At the edge of this site, a glutamine stood on a helix beside a surface made mostly of strands. It belonged to our target, the Co2+/Mg2+ efflux protein ApaG from a Gammaproteobacteria bacterium.

The target sequence: MEASEFIKIDVTTSYIREQSDPVCGRYVFSYSIKIRNDGDERVRLLRRYWHIRDEIGKIQEVNGDGVVGQKPVILPKQTFEYTSAAIISTETGTMRGNYEMEYLSGEKFIAPVDPFLLAIPHVTH

We began with this 66-residue minibinder: MSERERLERLAEEVKRALERGDEEEVERILREYARRYPPKRMIIALVGDPYFILLTPKGVKLHEIG

The two are predicted to dock like this:
Amino acid sequence: MEASEFIKIDVTTSYIREQSDPVCGRYVFSYSIKIRNDGDERVRLLRRYWHIRDEIGKIQEVNGDGVVGQKPVILPKQTFEYTSAAIISTETGTMRGNYEMEYLSGEKFIAPVDPFLLAIPHVTH
Amino acid sequence: MSERERLERLAEEVKRALERGDEEEVERILREYARRYPPKRMIIALVGDPYFILLTPKGVKLHEIG
Repeated sequence: MEASEFIKIDVTTSYIREQSDPVCGRYVFSYSIKIRNDGDERVRLLRRYWHIRDEIGKIQEVNGDGVVGQKPVILPKQTFEYTSAAIISTETGTMRGNYEMEYLSGEKFIAPVDPFLLAIPHVTH
Repeated sequence: MSERERLERLAEEVKRALERGDEEEVERILREYARRYPPKRMIIALVGDPYFILLTPKGVKLHEIG
């Protein structure tokens, strides 16, 4: 719990028009995540959890090992960055979750990811 | 052949290899594409639920959505 205060997470999203098909209800977003370790100990990202909710209440949940095929070690003051994708059935939705992290000792903790918006550019009015 | 058409064919080839369970062939297909058409930017190409291809100047890899 307290360890998560040293893990700083920034998220940037983009709508991927070329892979989306609104007629078929397919809205594709990339999300790029920067994970900065402001603590004094190395950590390893072990697992991810996502809760993805579209605007009509459809929920997708993801529980998986690592991110983009990796379980990165993030050293003190280091930033790890990766990009992945999410697909929702509506023009907007929200995504939230957490990472399960591990110290060198084997002690584990949860780093939460605050809810962030998935939205095509023209619907934020 | 346009970039869009090349990406569609790449996705279809990878999809067929995945349906056969041929992970080694998936890696070969992606590696050959990266060699022949080195990506200059980030591109996402859907393969079929739950898979997509992430293409970047650093490499071309298969990942799962989410």

Every structure and binding effect here was predicted by computation, and none was measured.

## Design 1

First came F to Y at position 52, on the binder's second strand, where phenylalanine rested against target S84 and A85. With this swap, binding was expected to fall below that of the starting design, our running best. No reliable pose emerged, so we could only infer that the added hydroxyl fitted poorly.

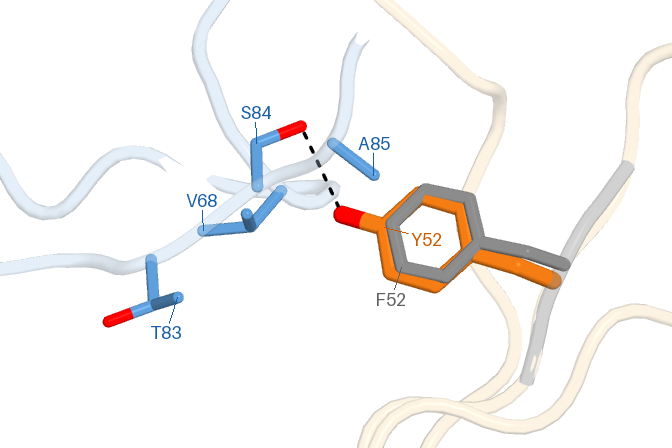
F to Y at position 52 near target T83, S84 and A85, with the old side chain gray, the new one orange and target residues blue. Throughout, dashed lines are the polar contacts of just the one model drawn; a bond that most other predictions lack is treated as absent in the text.

## Design 2

Next was F to L at position 52, replacing the same ring over target S84 and A85. With leucine installed, the binder was predicted to be inferior. Its placement was again uncertain; perhaps a smaller, branched side chain could not replace the flat ring.

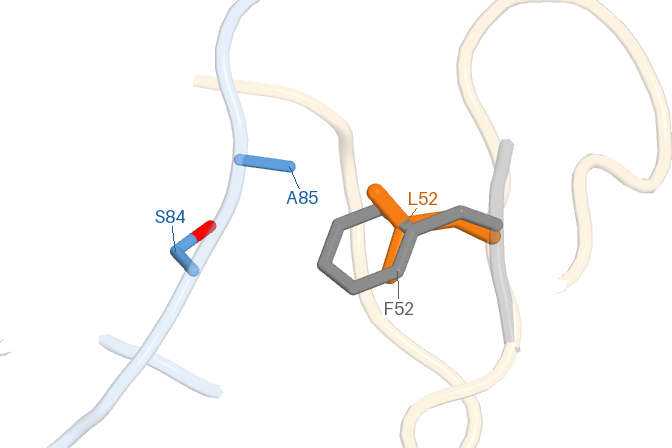
F to L at position 52, with target S84 and A85.

## Design 3

In the binder's terminal loop, I to N at position 65 replaced a side chain touching target A85, A86 and I87. The swap likely left complex formation about the same. Asparagine hydrogen-bonded to target Q60 and the I87 backbone, while binder L46 lost hold of target Q19. Gains and losses may have cancelled.

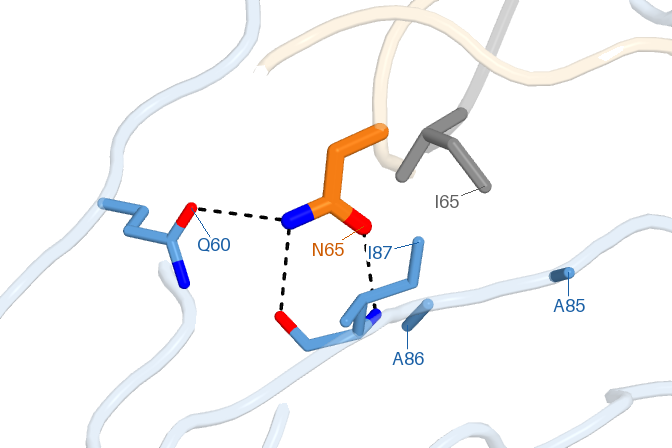
I to N at position 65, with target Q60, A85, A86 and I87.

## Design 4

Then came G to V at position 66, whose backbone hydrogen-bonded to target Y31, R48 and A85. The computed call was no real difference. Valine kept the R48 and A85 bonds, traded Y31 for S84, and touched V62 and A86. The backbone seemed to matter more than the side chain.

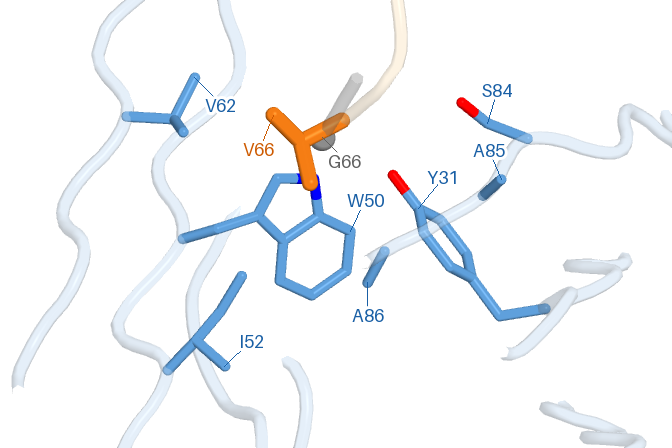
G to V at position 66, with target Y31, V62, S84, A85 and A86.

## Design 5

On the binder's first strand, we had L to S at position 46. Leucine lay against target Q19 and I87, its backbone bonded to Q19. Serine likely made a looser binder than the running best. No convincing pose was found, plausibly because a small polar residue gave up the nonpolar packing.

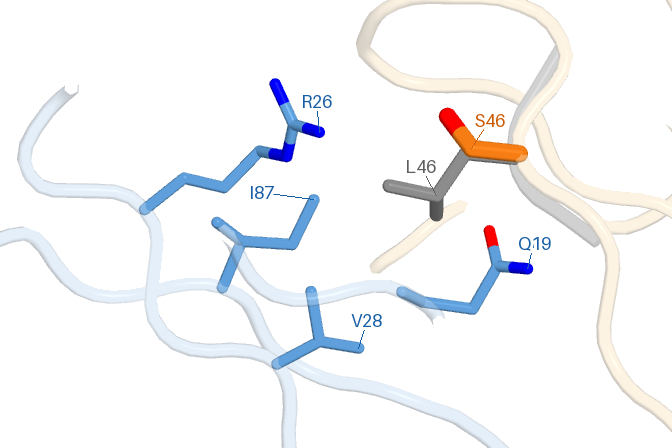
L to S at position 46, laid onto the earlier design's pose, with target Q19, R26, V28 and I87.

## Design 6

On the same strand, M to S at position 42 replaced a methionine leaning on target T83. The predicted outcome was a less stable complex. The binder could not be placed with confidence; serine may have been too short to reach the threonine.

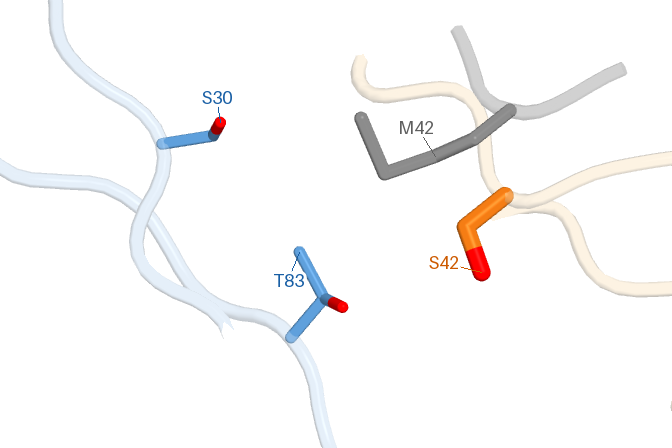
M to S at position 42, with target S30 and T83.

## Design 7

G to H at position 66 revisited the backbone bonded to target Y31, R48 and A85. Binding was expected to stay roughly level with the running best. Histidine kept those bonds, added others to target W50 and the I87 backbone, and touched I52, V62 and A86. The extra contacts brought no evident gain.

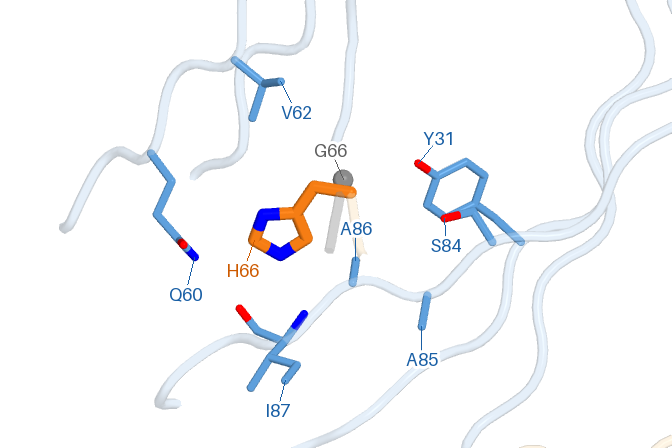
G to H at position 66, with target Y31, V62, A85, A86 and I87.

## Design 8

I to Y at position 65 put a ring where isoleucine met target A85, A86 and I87. With tyrosine installed, the model gave a poorer binder, with no dependable pose. Since asparagine had been tolerated, bulk seemed a likelier problem than polarity.

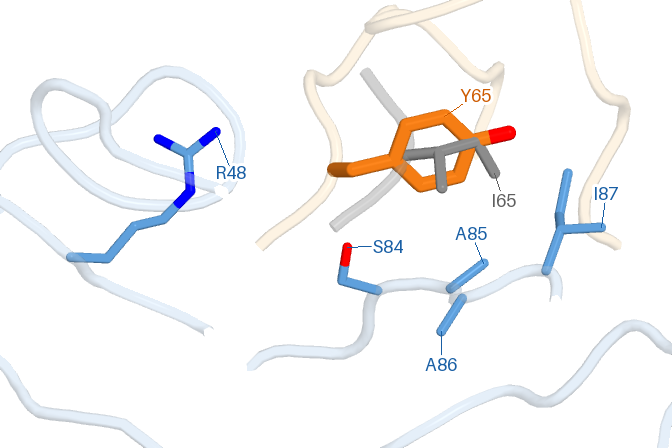
I to Y at position 65, with target A85, A86 and I87.

## Design 9

Back on the first strand, A to Q at position 45 replaced an alanine that only grazed target Q19. The swap likely favored complex formation, and it became the running best. The new glutamine hydrogen-bonded to Q19, although binder I44 lost its backbone bond there. The longer side chain presumably let the two amides meet.

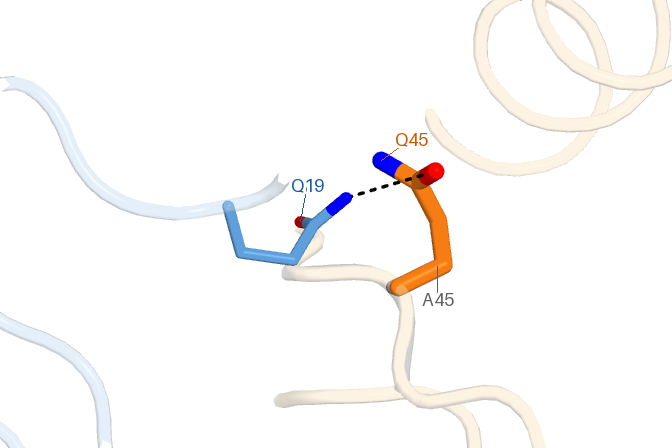
A to Q at position 45, with target Q19.

## Design 10

On the binder's third strand, H to Y at position 63 changed the ring lying against target V68. The prediction called it about even. Tyrosine covered V68 too, and binder I44 regained its bond to target Q19. Either ring apparently served.

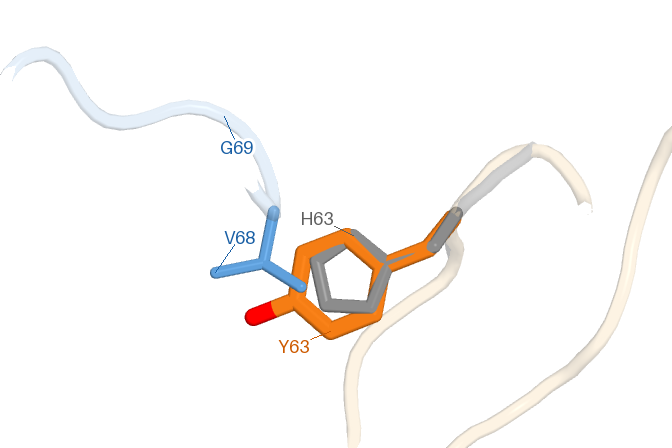
H to Y at position 63, with target V68 and G69.

## Design 11

L to M at position 46 returned to the leucine touching target Q19 and I87. Methionine likely made a far tighter binder, and it joined Q45 in the running best. It kept both the packing and the backbone bond with Q19. Elsewhere, binder I44 reached target I16, binder D49 formed a salt bridge with target R26, and the binder's G66 backbone bonded to target W50. A flexible, unbranched side chain may have let the whole interface settle.

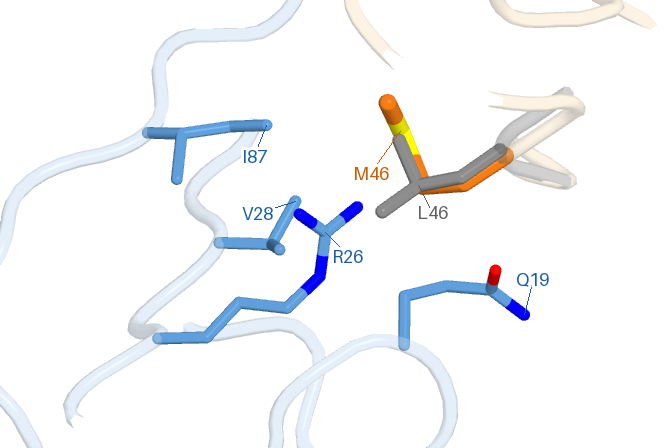
L to M at position 46, with target Q19, R26, V28 and I87.

## Design 12

V to I at position 26 sat in the binder's second helix, without lasting target contact. The modelled outcome was an essentially unchanged complex. Isoleucine stayed clear of the target too, which probably explained the indifference.

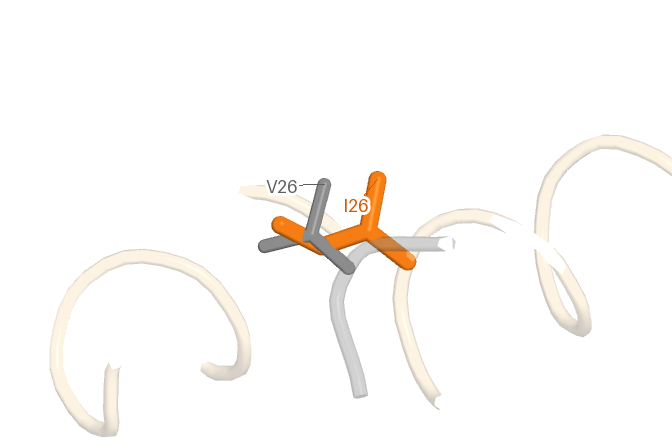
V to I at position 26, with no target residue near enough to draw.

## Design 13

M to Y at position 46 replaced the methionine packed against, and backbone-bonded to, target Q19. Binding was expected to drop far below the running best. No trustworthy pose remained, and we inferred that a broad, rigid ring crowded a spot suited to a slender chain.

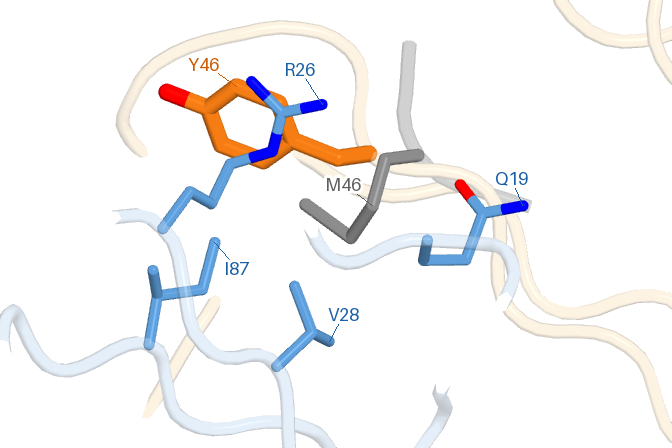
M to Y at position 46, with target Q19, R26, V28 and I87.

## Design 14

M to Q at position 42 again changed the binder's contact with target T83. With glutamine installed, the binder was predicted to be about equivalent. It still lay against T83 and added a hydrogen bond to it. Set beside serine, this suggested that length counted for more than polarity.

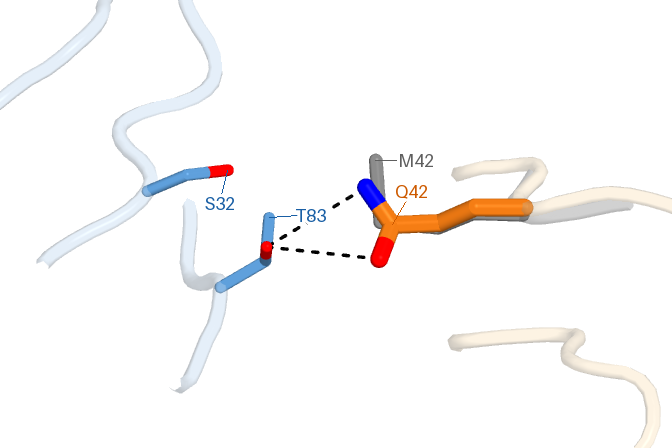
M to Q at position 42, with target S32 and T83.

## Design 15

Q to N at position 45 shortened the side chain hydrogen-bonded to target Q19. The swap likely disfavored complex formation, and by a wide margin. Asparagine hardly reached Q19, and binder G66 lost its bond to target W50, though binder M46 gained contact with target I87. One methylene less apparently left the amide out of range.

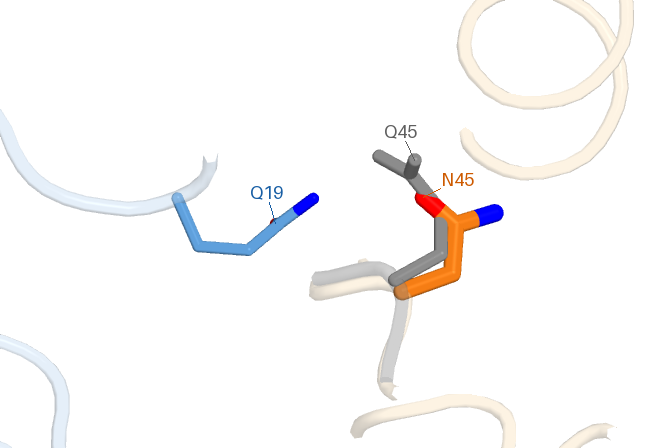
Q to N at position 45, with target Q19.

## Design 16

P to R at position 50, on the binder's second strand, replaced a proline with no persistent target contact. The computed call was better, and the swap entered the running best. Arginine made no stable contact either, but binder M46 now touched target I87 and the binder's G48 backbone bonded to target R26, while binder I44 left target S30. The benefit looked indirect, perhaps because removing proline freed the neighboring loop.

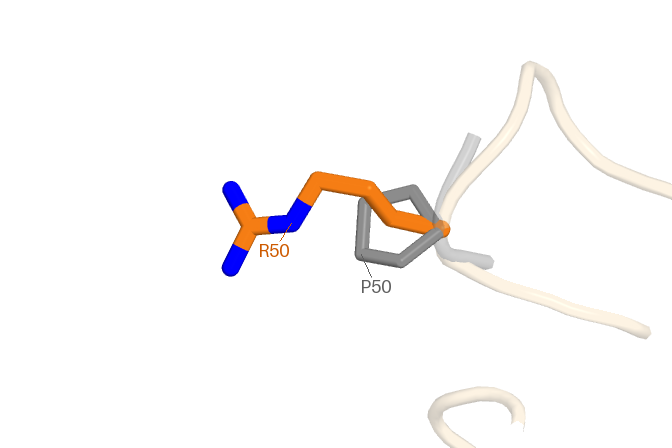
P to R at position 50, with no target residue near enough to draw.

## Design 17

F to W at position 52 enlarged the ring over target S84 and A85. Tryptophan likely made a far looser binder than the running best. It kept both contacts and added target T83, so the contacts did not explain the loss. With tyrosine and leucine also faring worse, the position seemed to need phenylalanine's particular shape.

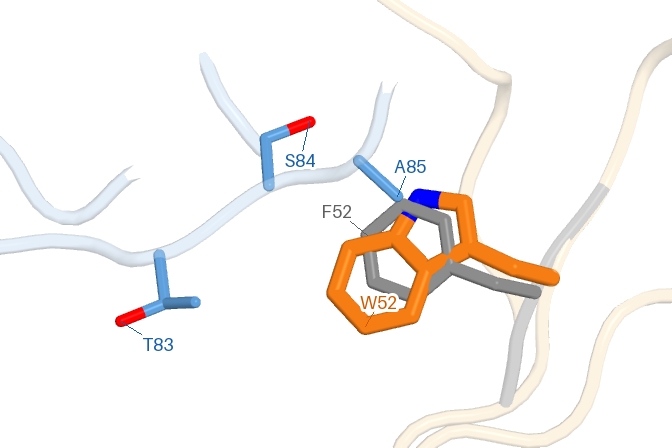
F to W at position 52, with target T83, S84 and A85.

## What the target wanted

The overall best was design 16, carrying A to Q at position 45, L to M at position 46 and P to R at position 50. It was predicted to bind far better than the start, with a confidently modelled interface.

Its sequence: MSERERLERLAEEVKRALERGDEEEVERILREYARRYPPKRMIIQMVGDRYFILLTPKGVKLHEIG

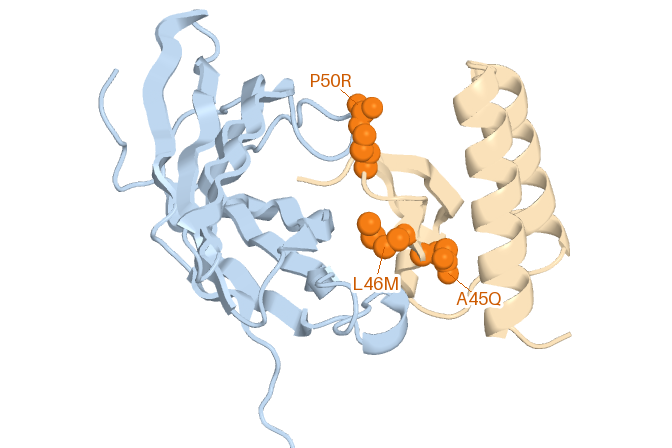
The final complex, with the target pale blue, the binder pale orange and the side chains that differ from the start as orange spheres.

The predictions favored a firm hold on target Q19: glutamine at binder position 45, long enough to hydrogen-bond to it, and a flexible methionine at 46, lying against target Q19, V28 and I87. Nearby, binder D49 and the G48 backbone engaged target R26, and arginine was preferred to proline at binder position 50.

Along target T83 to I87, they favored a long side chain at binder position 42, phenylalanine at 52 and a medium-sized residue at 65. Binder position 66 bonded through its backbone and accepted glycine, valine or histidine, while either histidine or tyrosine at 63 covered target V68.

What the predictions advised against in the binder was short side chains at 42, 45 and 46, tyrosine at 46 or 65, and each replacement tried for F52. Reach and shape appeared to matter more than simply adding contacts.